A nanobody against a Bacteroides DUF559 domain

A tyrosine on one of the target's strands offers both an aromatic ring to lean on and a backbone to hydrogen-bond with, and the starting nanobody meets it with CDR2. The target is a DUF559 domain-containing protein from an unclassified Bacteroides.

Target sequence: MNITEVNNNEYTHPAAERLWQMLKDRQVKDLFFFHHCRVGMYTLEFYCPAVYLAVELYNETDSSDIPDAEREEYLEDCYGIRIIRFGRQEVLDEPSHVQNEIVRQVEGRMFCEEEPKPHS

Starting nanobody: QVQLQESGGGLVQPGGSLRLSCAASGRSISTLTASWFRQAPGKEREFVAVAPPRYDLTFYADSVQGRFTVSRDDAKNTVYLQMNSLKPEDTAVYYCAILELLRSGNTYYYWGQGTQVTVSS

Structure prediction before any mutation:
Amino acid sequence: MNITEVNNNEYTHPAAERLWQMLKDRQVKDLFFFHHCRVGMYTLEFYCPAVYLAVELYNETDSSDIPDAEREEYLEDCYGIRIIRFGRQEVLDEPSHVQNEIVRQVEGRMFCEEEPKPHS
Amino acid sequence: QVQLQESGGGLVQPGGSLRLSCAASGRSISTLTASWFRQAPGKEREFVAVAPPRYDLTFYADSVQGRFTVSRDDAKNTVYLQMNSLKPEDTAVYYCAILELLRSGNTYYYWGQGTQVTVSS
């Protein structure tokens, strides 16, 4: 039940714990977020399947912690999954801003001028 | 407007298998997210598995990963949960849920009545 301290896991960082506390229990638009979801060769740390949206953290002090374009293209092209990223310090210092942006991104993916096509 | 009817529960020995079915009526669920939840006595309802409508992706709770398989047959408007290698801790009422995203920006969950699964020697 508890996401407790596990070395070498994103859930051991305070920012990751804070982010999960924002997402769990359908707090974002009454949708489920899940953690540690495998998709093909990649793993998504926080994922909402209802709108195909993943949320991830990056370390602002590590200049090598940049988006992996090949991974992002694969997830978008093959599975329609969009990744949004927040800095660890951003989550800790500006949690309301992070939550509002996640809500905005989720809402943007809930509305579609073209509904998914029914098979006739 | 979606009605859900689960079936396939029962009593099974540890290590056994069961297949649950969730038949939907009222409208097609082919564009909706389907999921399974369970609730053991005295516990909160917990996530088991989810099958979004696109890309044939499925996701599972850690406690059932590798043992349970969710699938959909959109032509029959039915969702399945294949449960293998059952353990006593899998004992629960299993619920099918269908998620509809409304144009208003609200969400709605349709729930079935549940089917009991008991794993006991």
């Amino acid at each position: 039940m508890n996401i407790t301290e596990v070395n070498n896991n994103e859930y051991t960082h305070p920012a990751a714990e804070r982010l999960w506390q924002m997402l769990k229990d359908r707090q974002v638009k009454d949708l489920f977020f899940f953690h540690h979801c495998r998709v093909g060769m990649y793993t998504l740390e926080f994922y909402c399947p209802a709108v195909y949206l993943a949320v991830e953290l990056y370390n602002e002090t590590d200049s090598s912690d940049i988006p992996d374009a090949e991974r992002e293209e694969y997830l978008e092209d093959c599975y329609g999954i969009r990744i949004i990223r927040f800095g660890r310090q951003e989550v800790l210092d500006e949690p309301s801003h992070v939550q509002n942006e996640i809500v905005r991104q989720v809402e943007g993916r809930m509305f579609c001028e073209e509904e998914p096509k029914p098979h006739s | 407007q979606v009605q859900l009817q689960e079936s396939g529960g029962g009593l099974v020995q540890p290590g056994g298998s069961l297949r649950l079915s969730c038949a939907a009526s009222g409208r097609s669920i082919s564009t909706l997210t389907a999921s399974w939840f369970r609730q053991a006595p005295g516990k909160e309802r917990e996530f088991v598995a989810v099958a979004p409508p696109r890309y044939d992706l499925t996701f599972y709770a850690d406690s059932v990963q590798g043992r349970f398989t969710v699938s959909r047959d959109d032509a029959k408007n039915t969702v399945y949960l294949q449960m293998n290698s059952l353990k006593p801790e899998d004992t629960a009422v299993y619920y099918c849920a269908i998620l509809e995203l409304l144009r208003s920006g609200n969400t709605y969950y349709y729930w079935g009545q549940g089917t009991q699964v008991t794993v006991s020697s």

All structures and effects of swaps here are computed predictions, not measurements. Numbering runs sequentially along each chain, with no antibody scheme. Swaps are always in the binder, and each variant is built on and compared with the template, the best design so far.

1. Y55H and Y109R replace Y55 in CDR2, which packs against target Y52, C78, Y79 and G80, and Y109 in CDR3, which rests on target R26, D30 and F32 and hydrogen-bonds to the D30 backbone. With these swaps, the binder is predicted to bind far less tightly. No reliable pose emerges. Either lost tyrosine could be responsible.

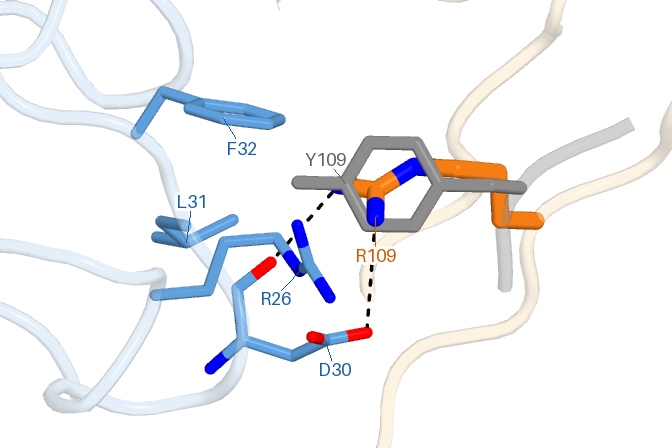
Y109R near target R26, D30, L31 and F32, with the old side chain gray, the new one orange and target residues blue. Throughout, dashed lines are the polar contacts of just the one model drawn; the text goes by what most predictions agree on, which may be fewer bonds.

2. L57M comes with T107R. L57 in CDR2 touches target V39 and Y79, while T107 in CDR3 hydrogen-bonds to target D30 and the K29 backbone and lies against D30 and L31. What the pair does to predicted binding is weaken it greatly. The complex cannot be placed with confidence. Arginine may be too long for the threonine's niche, though methionine could share the blame.

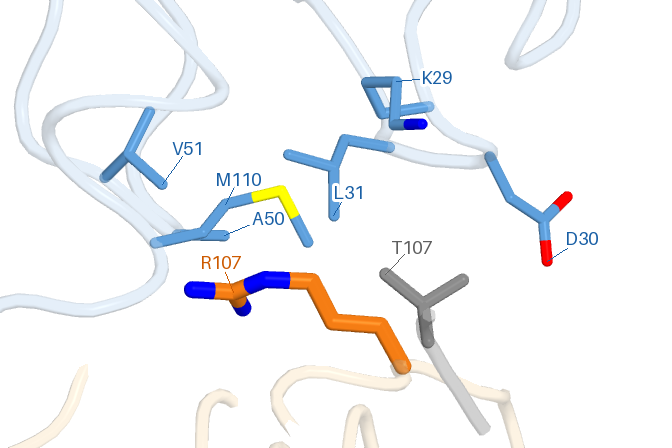
T107R beside target K29, D30, L31 and M110.

3. Y109S alone removes the ring lying on target R26, D30 and F32. On this swap, predicted binding suffers badly. Again there is no dependable pose. Serine keeps a hydroxyl but lacks the tyrosine's reach and surface, which this template seems to need.

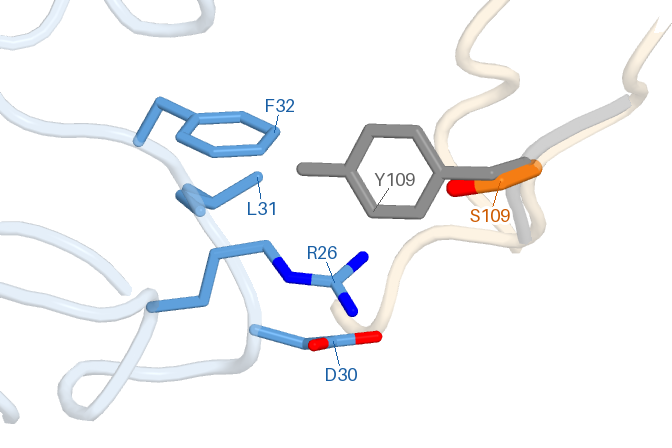
Y109S overlaid on the earlier pose, with target R26, D30, L31 and F32.

4. R103V and Y109K change a CDR3 arginine that grazes target F111 and the tyrosine bonded to the target D30 backbone. Following these swaps, the binder is expected to bind far more weakly. Its placement becomes uncertain. Given the previous variant, losing Y109 is the likelier cause, and a positive charge near D30 evidently does not rescue this pair.

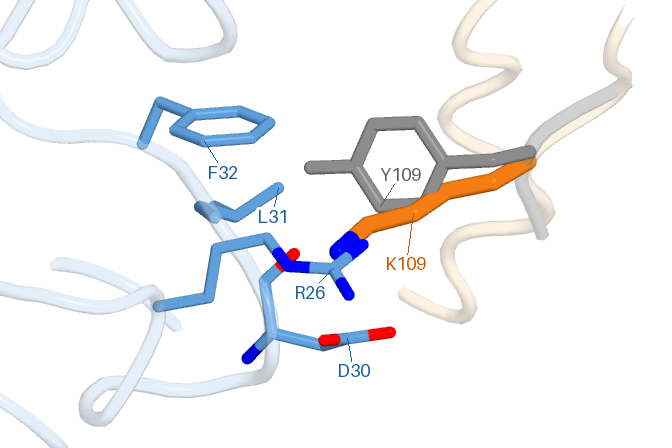
Y109K laid onto the earlier pose, near target R26, D30, L31 and F32.

5. T31R alters a CDR1 residue with no steady contact, and V50L enlarges a CDR2 residue resting on target F34 and P49. Once both are made, the modelled interaction is strengthened. The pose shifts, L50 keeps the same partners, and R31 brushes target E113. Leucine may fill the hydrophobic patch better, or arginine may suit the acidic tail; their effects cannot be separated. This becomes the template.

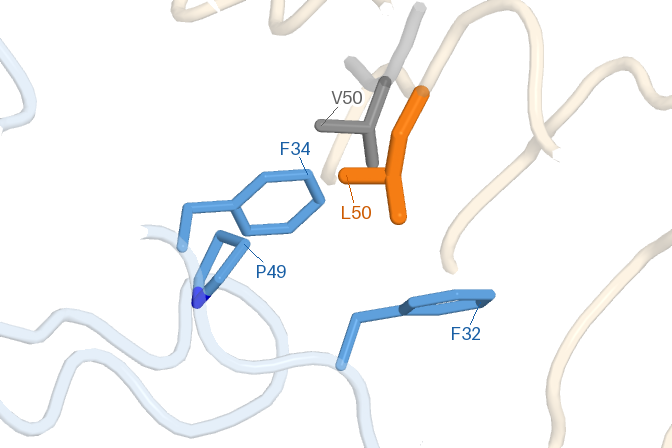
V50L with target F32, F34 and P49.

6. T33S trims a CDR1 residue that skims target A50, and F59Y adds a hydroxyl to a CDR2 ring set among target I3, F34, Y47 and P49. For this variant, predicted binding strength shrinks sharply. Y59 hydrogen-bonds to target Y47 and touches C37 but leaves I3 and F34. S33 has no steady partner, and binder R54 loses its backbone bond to target Y52. The hydroxyl may pull the ring out of position, although T33S could contribute.

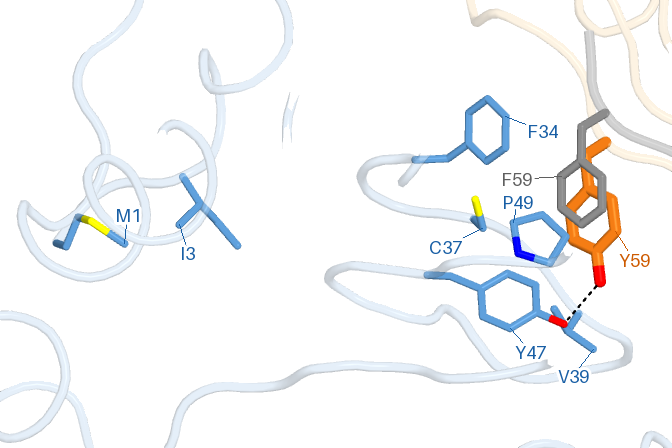
F59Y among target I3, F34, C37, Y47 and P49.

7. R54F replaces a CDR2 arginine that packs on target Y52 and bonds to it through the backbone. With R54F, the binder is predicted to bind about as tightly. The phenylalanine lies on target E115 and P116 instead, and binder R31 bonds to the target E113 backbone. New tail contacts seem to offset those lost. The template keeps R54.

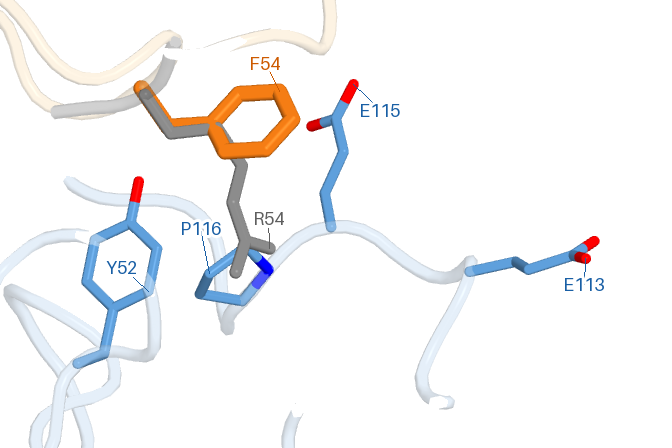
R54F with target Y52, E113, E115 and P116.

8. R103G and Y109S remove the side chain grazing target F111 and the ring that now packs on and bonds to target D30. What they do to computed binding is leave it about as is. S109 has no steady contact, while binder R31 gains one with target E115. Y109S was very costly in variant 3, so the newer template or the glycine may compensate; the contacts do not settle which. Neither swap is kept.

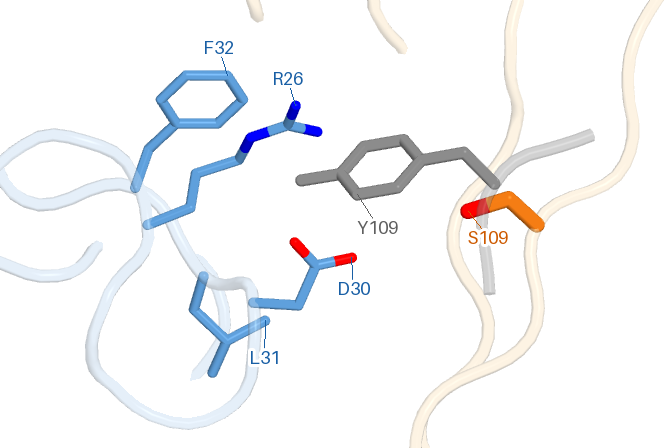
Y109S near target R26, D30, L31 and F32.

9. R103L puts a hydrophobic residue where arginine just reaches target F111. On this swap, predicted binding is essentially unaffected. Leucine makes the same glancing contact, suggesting that the position lies at the rim of the interface. The template stands.

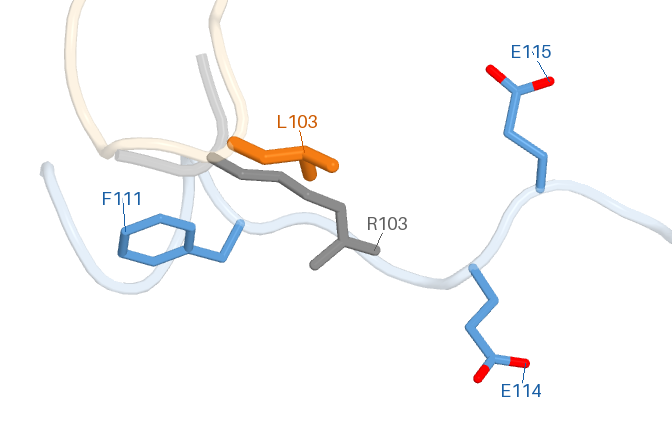
R103L near target F111, E114 and E115.

10. Y55D puts an acid in place of the ring against target Y52, C78, Y79 and G80, and Y109F removes the hydroxyl from the residue bonded to target D30. Following these swaps, the binder is expected to bind much more weakly. No trustworthy pose remains. Since this template tolerates S109 in variant 8, suspicion falls on the small, charged aspartate facing an aromatic patch.

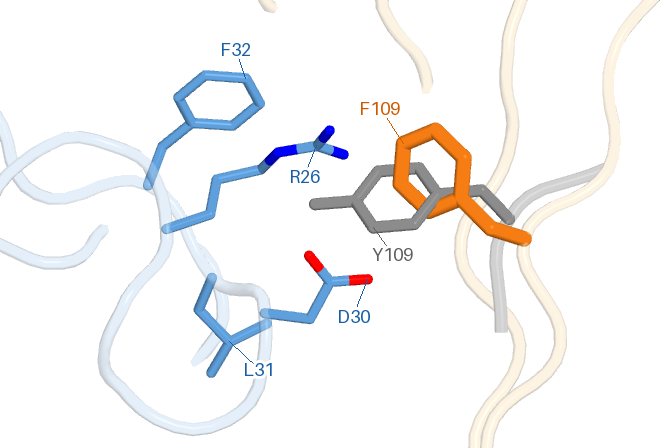
Y109F superimposed on the earlier pose, with target R26, D30, L31 and F32.

11. T107K lengthens the residue that bonds to the target K29 backbone and touches L31. Once it is made, the modelled interaction is undermined. Lysine keeps both contacts and adds packing on target D30, so the contacts do not explain the loss. A compact, branched side chain may simply steady the loop better.

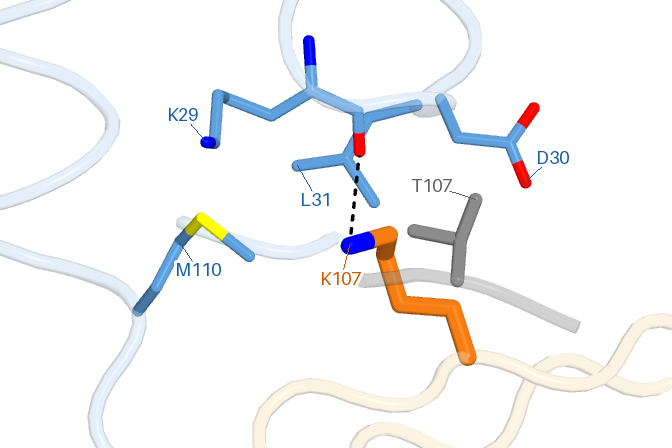
T107K beside target K29, D30, L31 and M110.

12. P53A in CDR2 and S104D in CDR3 change residues that only brush target Y52 and F111, respectively. For this variant, predicted binding strength grows. Both contacts stay marginal and offer no explanation. Removing proline might let CDR2 relax, but either swap could be the cause. Both enter the template.

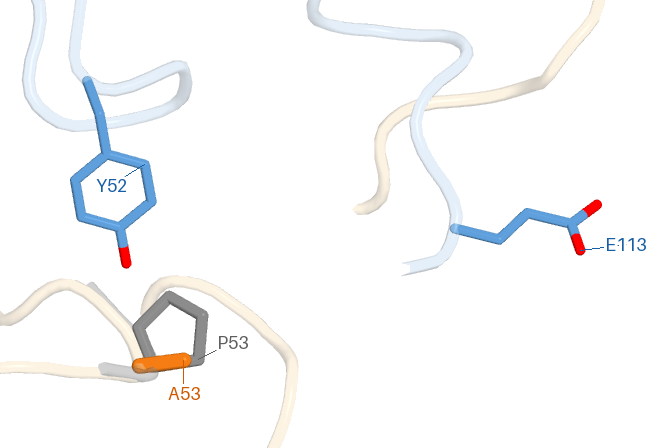
P53A near target Y52 and E113.

13. T33I enlarges the residue skimming target A50, and F59E replaces the ring packed on target F34, C37, Y47 and P49. With these swaps, the binder is predicted to bind far less tightly. I33 now packs on target A50, but E59 loses Y47 and P49, and binder P52 comes away from target P49 and Y52. A charge probably sits poorly in this hydrophobic hollow, though position 33 again changes alongside it.

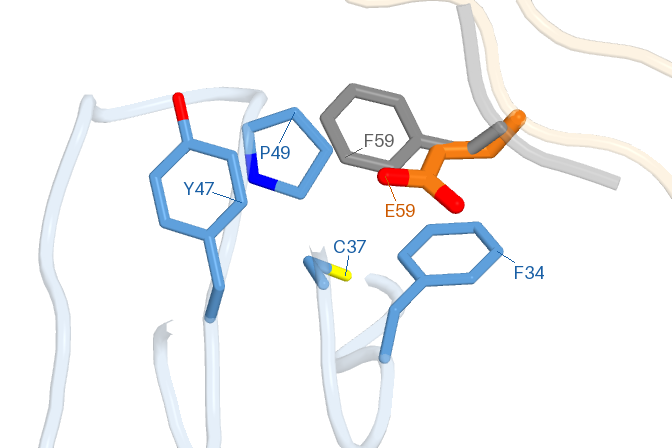
F59E among target F34, C37, Y47 and P49.

14. Y109L exchanges the tyrosine on target D30 for an aliphatic residue. What it does to predicted binding is weaken it severely. Leucine merely grazes target R26 and the D30 bond is gone. Binder F47, P52 and F59 also lose contacts with target F32, P49 and F34, respectively. Tyrosine seems to help seat the binder, although variant 8 shows that this depends on context.

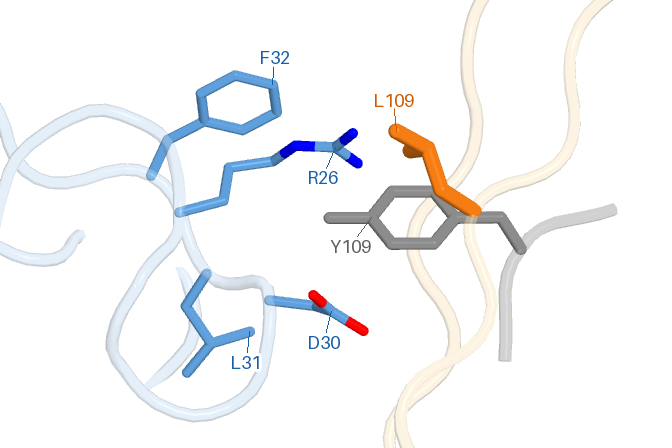
Y109L with target R26, D30, L31 and F32.

15. L57W enlarges a residue whose only partner is target Y79. On this swap, modelled binding improves. Tryptophan spans target M1, I3, P49, Y52 and Y79 and hydrogen-bonds to the Y79 backbone. Binder T58 now pairs backbone to backbone with target M1 and I3, though some packing on target F32, F34 and P49 is lost elsewhere. The broad indole likely holds the target's N-terminal segment against the binder's strand. W57 joins the template.

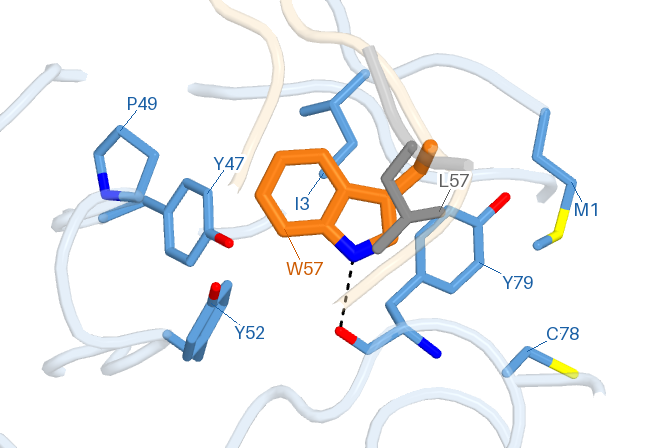
L57W among target M1, I3, P49, Y52 and Y79, with the old binder laid onto the new pose.

16. R54I and W57S replace the arginine that contacts target Y52 and now forms a salt bridge with E113, and the tryptophan spanning target M1, I3, P49, Y52 and Y79. Following these swaps, the binder is expected to bind far more weakly. The pose moves, I54 touches target P116, S57 has no steady contact, and the backbone pairing of binder T58 disappears. Since R54F was tolerated earlier, the missing indole is the likelier cause.

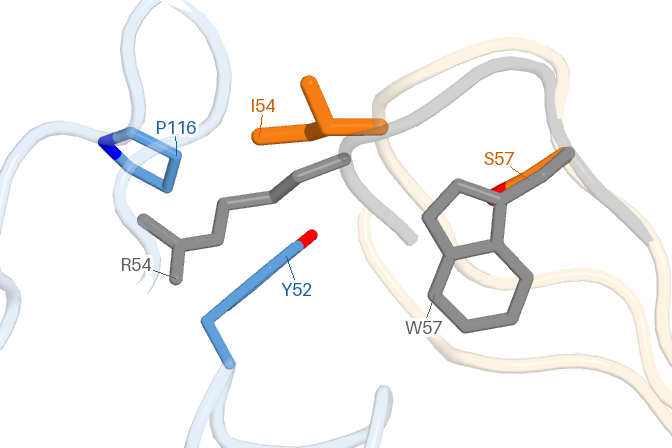
R54I and W57S with target Y52 and P116, the old binder overlaid on the new pose.

17. R31T and W57L restore two starting residues; R31 currently has no steady contact, while W57 bridges target M1 and I3 to Y79. Once both are reverted, the computed interaction is weakened. T31 has no steady partner either, L57 reaches only target Y79, and the T58 pairing is lost again. This mirrors variant 15 and points to the tryptophan.

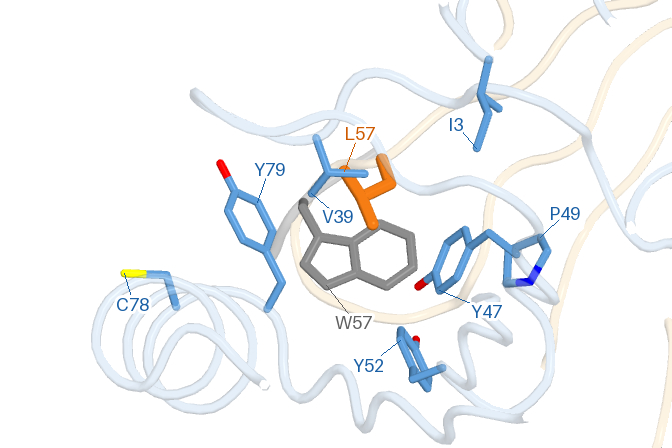
W57L near target I3, P49, Y52 and Y79.

18. D56N neutralizes a CDR2 residue that lightly touches target M1. For this variant, predicted binding strength persists. Asparagine makes the same slight contact, and binder Q65 gains a hydrogen bond to target T4. The charge seems to matter little, and D56 stays.

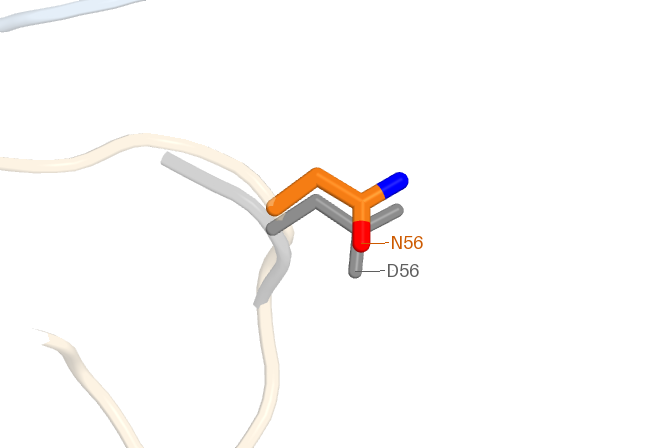
D56N, with no target residue close enough to draw.

The best design is variant 15, carrying T31R, V50L, P53A, L57W and S104D. It is predicted to bind far better than the start, with a confidently modelled interface.

Final nanobody: QVQLQESGGGLVQPGGSLRLSCAASGRSISRLTASWFRQAPGKEREFVALAPARYDWTFYADSVQGRFTVSRDDAKNTVYLQMNSLKPEDTAVYYCAILELLRDGNTYYYWGQGTQVTVSS

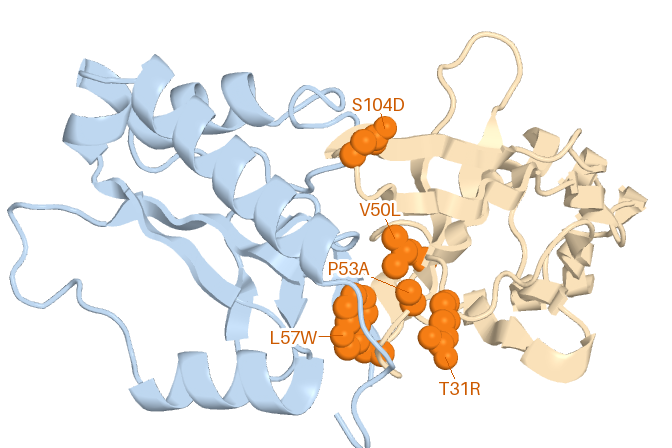
The final complex, with the target pale blue, the binder pale orange and side chains that differ from the start as orange spheres.

The predictions favor an aromatic CDR2. Binder position 57 does best with a large ring bridging target M1 and I3 to P49, Y52 and Y79. With tryptophan there, binder T58, Y60 and D62 make backbone bonds along the target's N-terminal segment. Phenylalanine at 59 suits the hydrophobic surface of target I3, F34, C37 and P49, and tyrosine at 55 suits target Y52, Y79 and G80. More polar replacements at these two positions fare badly, though always alongside another swap.

In CDR3, the predictions favor a compact threonine at 107 and tyrosine at 109, bonded to the target K29 and D30 backbones. Binder positions 56 and 103 look permissive, and 54 accepts phenylalanine. The swaps to avoid are those that shrink 57, put acids at 55 or 59, put long basic side chains at 107, or remove Y109, whose loss is tolerated only alongside R103G.